Minibinder design against a bacterial DinB-like domain-containing protein

Target sequence: MSEPPPLTLTQVAGLLRATAATLRAEADALGPDGLRWHPAPGEWCVNEVLGHIIEAERRGFAGRIREILDQPGKRLESWDVAQVARERRDCERDGLELLREFEELRDESVRLVLGLRPEQMELSGEHPLVGELRIVDLLHEWPHHDRNHVRQILANVQAYVWPHMGNAQRFSEVD

Starting binder sequence: MMSEEERRRRLKRELGRLIRRFIRLANQYEIAMSDPEDAVAYGRPLEEMMAEVLREIIKVWKKLQ

Modelled complex:
């Protein structure tokens, strides 16, 4: 089986927009109290997932692409994900405000992606943990990373509704 | 006084709850391990939580045998 072709810039932009639309729909439906809810001790609330993707946008994807465009070959920095999450305290915040912040960042990111030129795809920087990262690598990692966190949010929604499913829970208990 | 049938139903419900939690933790672990910065931050804590839940799953499953 041959590999799928690389995404076009239009496809990347479309997948990035789709994430924001999905998160908006789920967050509006669940509401601020649901977005703060933890499925269990030590597990993230939805707001923490939103805060993580906001920081990944600034420090990772769009941020790293901008650094590479400005200084090709630049040493990229890693960031302390856990410390940033602790400092943000996202489960104490309004998740709809976090979503608006993400939507604004994502609009800027989509414009960045659609403005890229084919000759820029091979430009790269050096990441301290993984080595060379090309812009094309980041463009494919970005929708992958998005879907990882959409999965987390959907799993929180599933956990949120579960206690109220009554006998319908049995559908999931019988194989 | 609880019948054996009722006891088994309660154990199956508990097993289901533990399996769903394990699946959530495993999903979080897969996500963390797909990003080196996340792996450093959350890999070991998630491994510990998964191990604890797995031990509970085995305990409940044995009671159903």
């Amino acid at each position: 089986m041959s590999e799928p072709p690389p995404l076009t810039l239009t496809q990347v932009a479309g997948l990035l927009r789709a994430t924001a639309a999905t998160l908006r729909a789920e967050a509006d439906a669940l509401g601020p109290d649901g977005l703060r809810w933890h499925p269990a001790p030590g597990e993230w609330c939805v707001n923490e997932v939103l805060g993580h993707i906001i920081e990944a946008e600034r420090r990772g994807f769009a941020g790293r692409i901008r650094e590479i465009l400005d200084q090709p070959g630049k040493r990229l920095e890693s960031w302390d994900v856990a410390q940033v999450a602790r400092e943000r305290r996202d489960c104490e915040r309004d998740g709809l405000e976090l979503l608006r912040e993400f939507e604004e960042l994502r609009d800027e990111s989509v414009r960045l992606v659609l403005g890229l030129r084919p000759e820029q795809m091979e430009l790269s920087g050096e990441h301290p943990l993984v080595g060379e990262l090309r812009i094309v690598d980041l463009l494919h990692e970005w929708p992958h990373h998005d879907r990882n966190h959409v999965r987390q949010i959907l799993a929180n929604v599933q956990a949120y509704v579960w206690p109220h499913m009554g006998n319908a829970q049995r559908f999931s208990e019988v194989d | 006084m609880m019948s054996e049938e009722e006891r088994r139903r309660r154990l199956k419900r508990e097993l289901g709850r533990l399996i769903r939690r394990f699946i959530r933790l495993a999903n979080q672990y897969e996500i963390a391990m797909s990003d080196p910065e996340d792996a450093v931050a959350y890999g070991r804590p998630l491994e510990e939580m998964m191990a604890e839940v797995l031990r509970e799953i085995i305990k409940v499953w044995k009671k159903l045998q």

All structures and effects on binding here are computed, not measured, and reflect how a structure prediction model judges the interface.

Candidate 1. With R20Y+P36K+E37Q+D38M, predicted recognition of the target is poorer than for the parent, meaning the best design so far. In the parent, binder R20 rests on target W162, P36 sits against target L129 and V130, and D38 only grazes the surface. Binder E37 forms a salt bridge with target R64 and a hydrogen bond with target H127. The variant has no reliable pose, so its contacts are unknown, but neutral glutamine cannot keep that salt bridge.

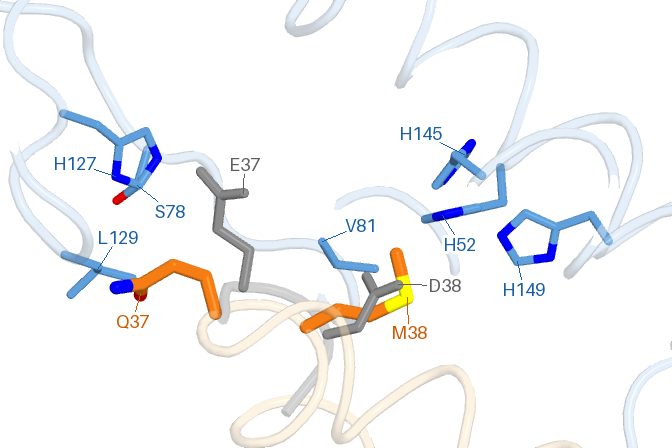
E37Q and D38M laid onto the parent's pose near target H52, S78, V81 and H127, with old side chains gray, new ones orange and target residues blue. Each close-up shows one of several predicted models, with close polar atoms joined by dashes; some don't hold up in repeat predictions, and the text doesn't count them.

Candidate 2. With R20S+E37Q+Y42A, engagement with the target likely fades, and again the model cannot place the binder. Besides neutralizing binder position 37, this shortens the side chain on target W162 and removes the ring lying against target W44, V81 and A82. Any of these losses could be responsible.

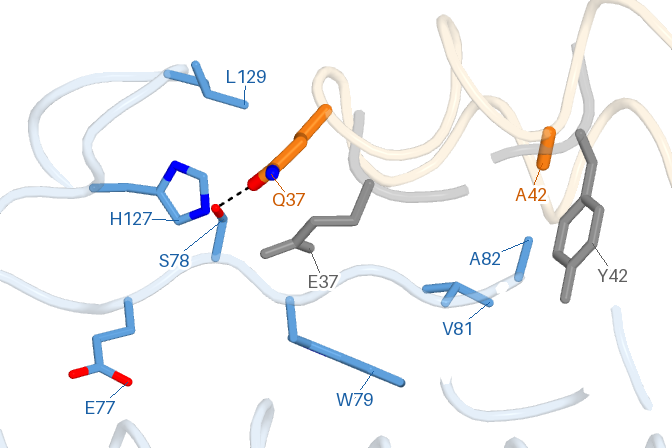
E37Q and Y42A near target S78, V81, A82 and H127.

Candidate 3. Predicted affinity after N27L stands about level with the parent's. On the binder's first helix, a hydrogen bond to target R151 gives way to nonpolar contact with the same residue. This looks like an even trade, and the parent stays.

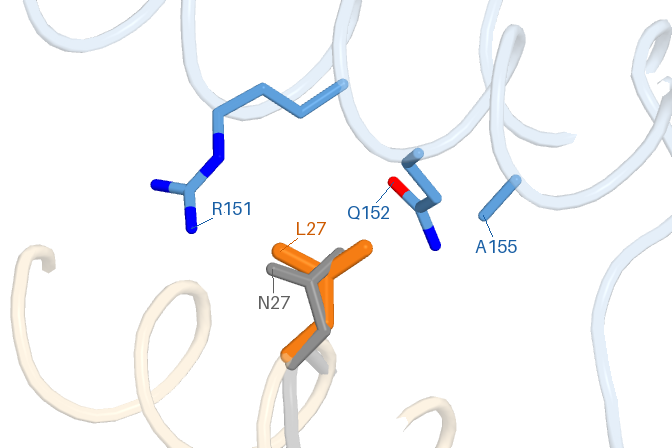
N27L beside target R151, Q152 and A155.

Candidate 4. In terms of modelled binding, N27E+E30Y is a step backward. Both binder positions face target R151, N27 with a hydrogen bond and E30 with a salt bridge. No dependable pose emerges, which suggests that an acid at 27 does not simply substitute for the one removed from 30.

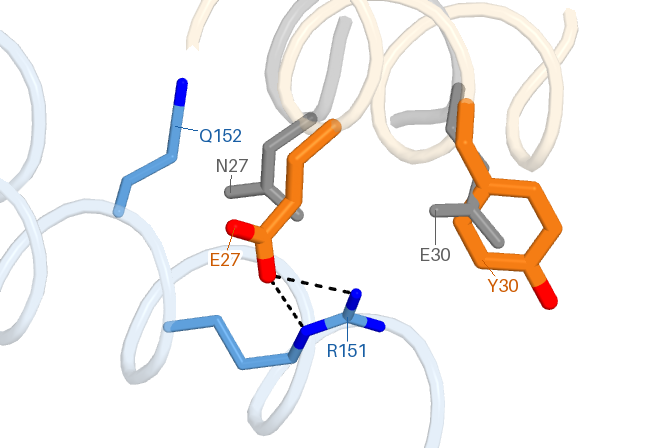
N27E and E30Y near target R151 and Q152.

Candidate 5. D38E+Y42F is predicted to be a better binder and becomes the parent. On the binder's second helix, D38 only brushes target H52 and V81, whereas E38 lies against both and hydrogen-bonds to target H52, H145 and H149. One extra methylene apparently brings the carboxylate within reach of these histidines. Binder F42 keeps the tyrosine's contacts with target W44, V81 and A82, so the hydroxyl seems dispensable. E38 is the likelier source of the gain, though neither change is tested alone.

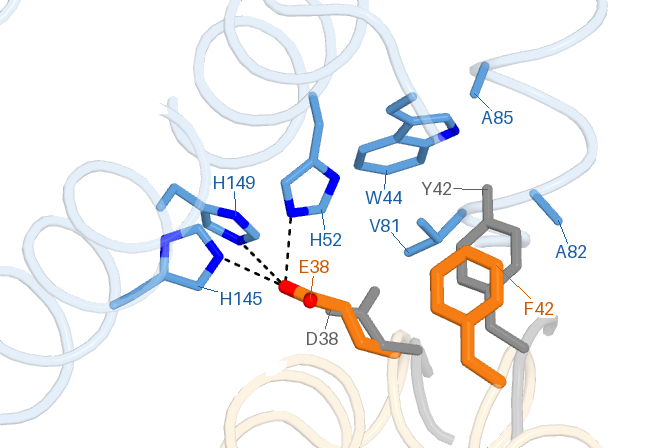
Y42F and D38E among target W44, H52, V81, H145 and H149.

Candidate 6. P36G+E37D sharply decreases the binder's predicted affinity, leaving no credible pose. In the parent, binder P36 nestles against target H127, L129 and V130 at the start of the second helix. Glycine removes that ring and loosens the backbone, while aspartate keeps the charge at 37 but may be too short to reach target R64 and H127.

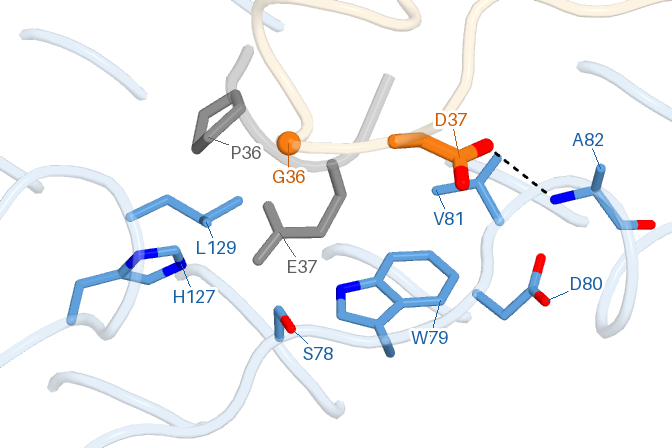
E37D and P36G near target S78, W79, H127 and L129.

Candidate 7. With R8A+R9Y+S34L+D35S, predicted recognition is far poorer, and no pose can be trusted. Binder R8 can no longer pair with target D175, and leucine may crowd the spot where binder S34 skims target H144 and N148. Binder R9 and D35 sit near like charges, target R170 and E141 respectively, but any relief from removing them is apparently outweighed.

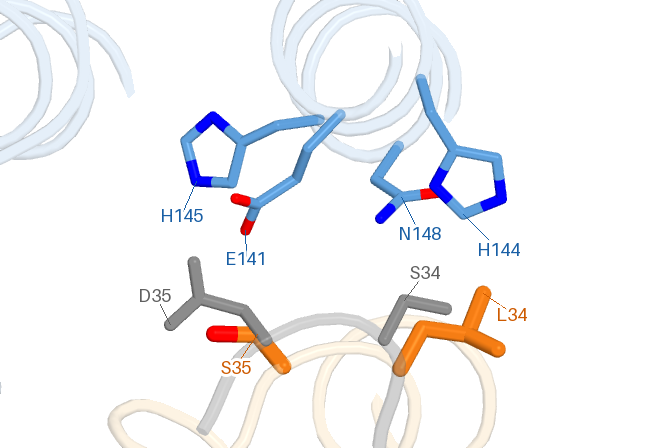
S34L and D35S near target E141, H144, H145 and N148.

Candidate 8. With G16N, engagement likely intensifies, and the change is kept. Glycine in the binder's first helix hardly meets target S172, while asparagine rests against target E173 and hydrogen-bonds to the backbone of V174. The amide seems to secure the target's C-terminal tail, even though binder R8 and K12 lose their salt bridges to target D175.

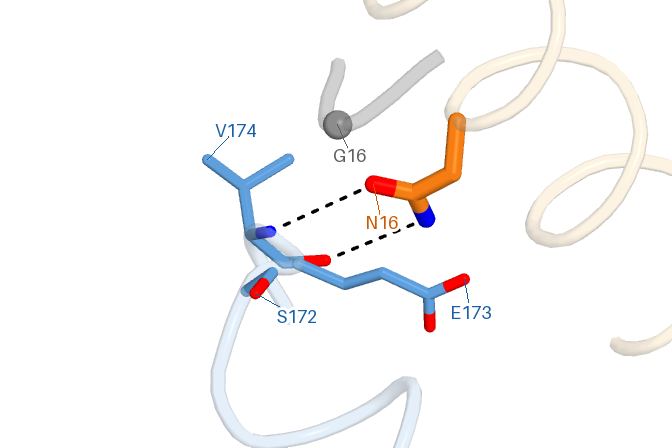
G16N beside target S172, E173 and V174.

Candidate 9. Predicted affinity after N27L, now on the updated background, stands above the parent's, so it is carried forward. Here binder N27 has no stable contact to give up. Leucine lies along target R151, probably using the aliphatic part of the arginine, and binder I31 regains contact with target Q152. With no hydrogen bond to sacrifice, the swap that was even in candidate 3 may now be a net gain.

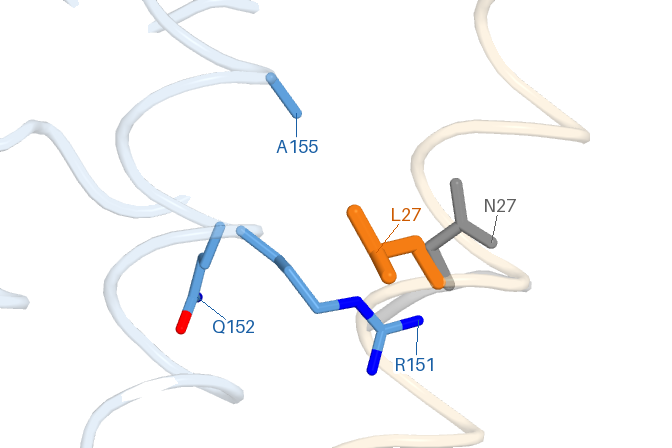
N27L beside target R151, Q152 and A155.

Candidate 10. For predicted binding, R20K+F42N is a large step backward. Binder K20 still rests on target W162, but N42 loses target W44 and scarcely reaches V81 and A82. Binder N16 also lets go of the target's tail. A small polar amide on a hydrophobic patch is the more obvious suspect, although the lysine may contribute.

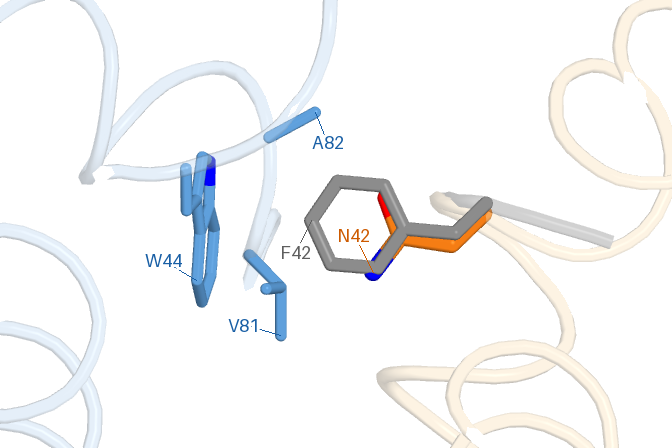
F42N facing target W44, V81 and A82.

Candidate 11. R20A+R21I+R24L+D35A is expected to be a much worse binder, and the model finds no convincing pose. In the parent, binder R21 and R24 both form salt bridges with target E43 and lie along the target's P39 to P41 loop. Nonpolar replacements cannot pair with that acid, and alanine at 20 probably falls short of target W162. Removing binder D35 from beside target E141 does not rescue the set.

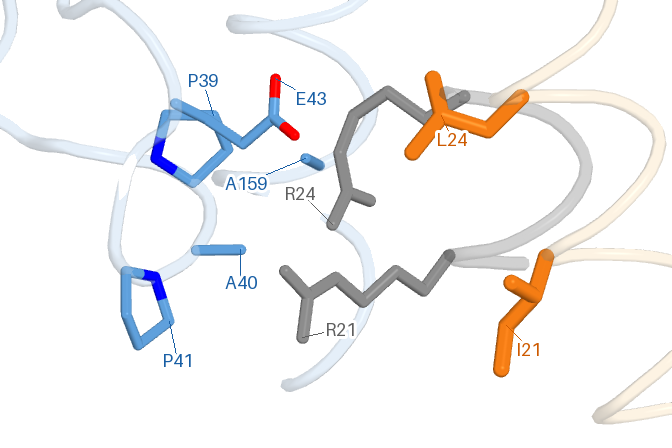
R24L and R21I near target P39, A40, P41 and E43.

Candidate 12. R21Y+R24H+E37I+E38Q greatly decreases predicted affinity, and the binder shifts on the target. Binder Y21 makes no lasting contact, and H24 holds target E43 by a hydrogen bond instead of a salt bridge. Binder I37 still touches target S78 and W79 but loses R64 and H127, while Q38 keeps target V81 but loses the histidines. Nonpolar contact alone seems unable to stand in for the polar network.

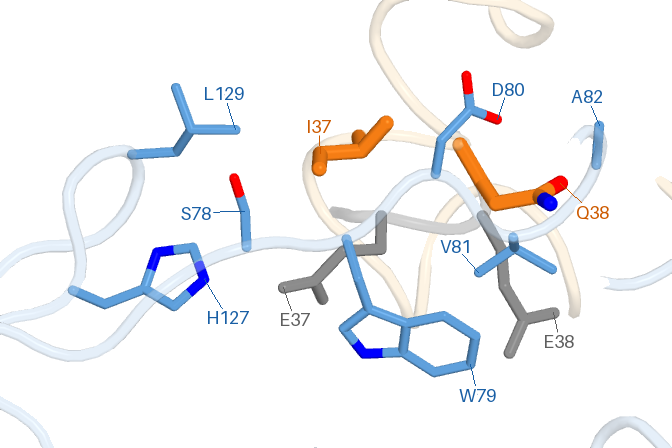
E37I and E38Q near target S78, W79, V81 and H127.

Candidate 13. With R17F+R21H+I23Q+W61R, predicted recognition is better, giving a new parent. Binder F17 settles on target A40, where R17 had no regular partner. Binder H21 trades the salt bridge to target E43 for a hydrogen bond and still touches A40, while R24 remains to supply the charge. On the second helix, binder R61 reaches the backbone of target D175, and Q23 on the first stays clear of the interface. The gain cannot be assigned to any one change.

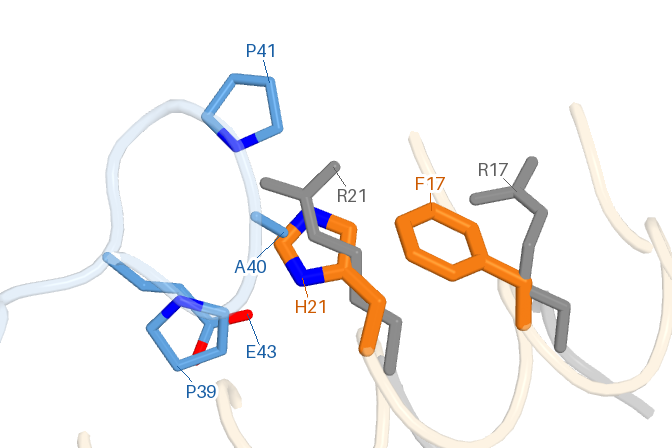
R21H and R17F near target P39, A40, P41 and E43.

Candidate 14. With R24K+E37A+E38Q+F42I, engagement likely fades steeply, and the pose moves. Binder K24 keeps the salt bridge to target E43 but loses P39 and A159. On the second helix, A37 gives up target R64 and H127, Q38 again drops the histidines, and I42 leaves the hydrophobic patch. Hydrophobicity alone may not suffice at 42, though the shifted pose clouds that reading.

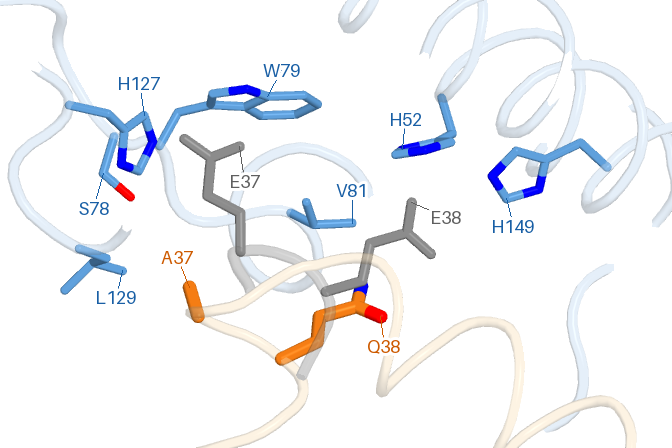
E37A and E38Q near target H52, S78, W79, H127 and H149.

Candidate 15. Predicted affinity after E37T stands below the parent's. Threonine makes a hydrogen bond to target S78, but the salt bridge to target R64 and the bonds to H127 and the W79 backbone are gone. This change isolates binder position 37, and it suggests that the site needs glutamate's reach, its charge or both.

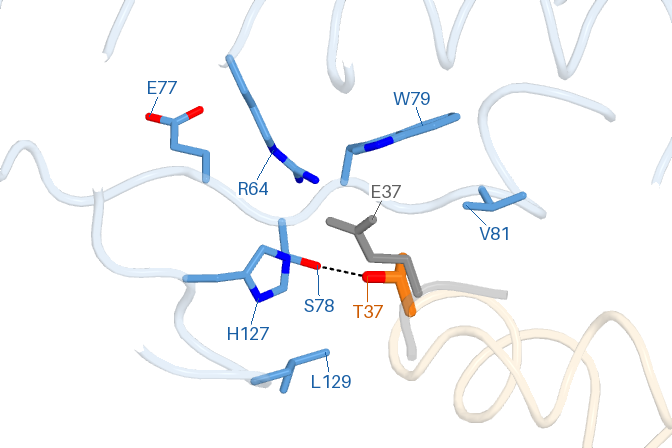
E37T near target R64, S78, W79 and H127.

Candidate 16. In modelled binding, L25V+L27H+D35Q+E37F is a major step backward, with no reliable pose. Phenylalanine can make none of binder E37's side-chain polar bonds, and histidine replaces the leucine lying on target R151. Binder L25 only grazes target E43 and D35 sits by the like charge of target E141, so those changes have less obvious costs.

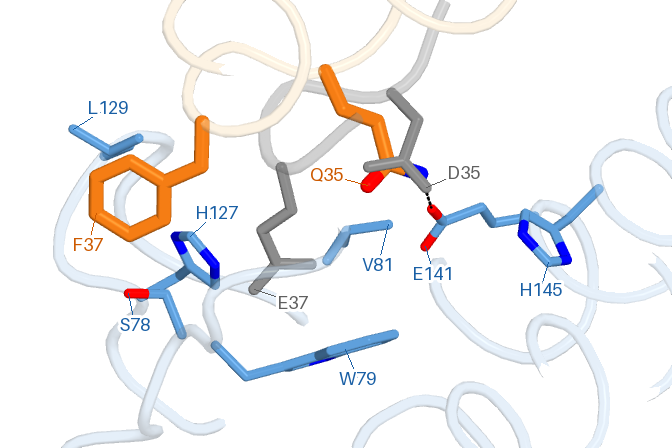
E37F and D35Q near target S78, W79, H127 and E141.

Candidate 17. R10E+A39K+E56K is predicted to be a better binder and is kept. None of these binder positions makes a persistent target contact before or after. Binder P36 gains contact with target H127, but the contacts do not really explain the improvement.

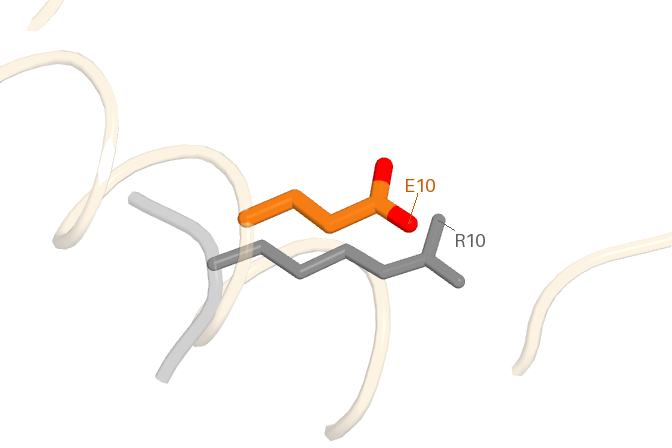
R10E, with no target residue close enough to be drawn.

Candidate 17 is the best design overall, with a confidently modelled interface and predicted binding far better than the start. It carries R10E+G16N+R17F+R21H+I23Q+N27L+D38E+A39K+Y42F+E56K+W61R.

Final binder sequence: MMSEEERRRELKRELNFLIRHFQRLALQYEIAMSDPEEKVAFGRPLEEMMAEVLRKIIKVRKKLQ

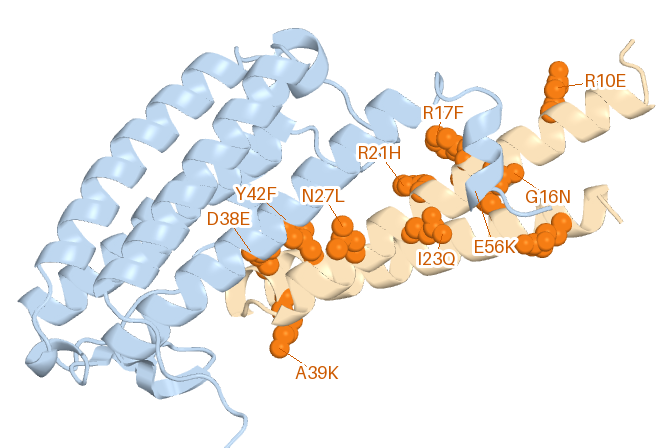
The final complex, with the target pale blue, the binder pale orange and side chains that differ from the start as orange spheres.

On the binder's second helix, the predictions favor glutamate at 37 for target R64, S78 and H127, and glutamate at 38 for target H52, H145 and H149. They also favor an aromatic ring at 42 on target W44, V81 and A82. Proline at 36 fits against target L129 and V130, though it is never changed alone.

On the first helix, they favor asparagine at 16 for the target's tail and, in the later background, leucine at 27 along target R151. The best design also has F17 and H21 on the target loop spanning A40 to E43, with R20 on target W162, R24 paired with target E43, and E30 paired with target R151. Support for these comes only from combined changes.

The predictions disfavor shortening or neutralizing binder E37, and go against sets that neutralize E38, remove the ring at 42 or replace the arginines facing target E43 with nonpolar residues. Binder D35 still sits near the like charge of target E141, but every set that removes it fares far worse, so a benefit from changing it remains unshown.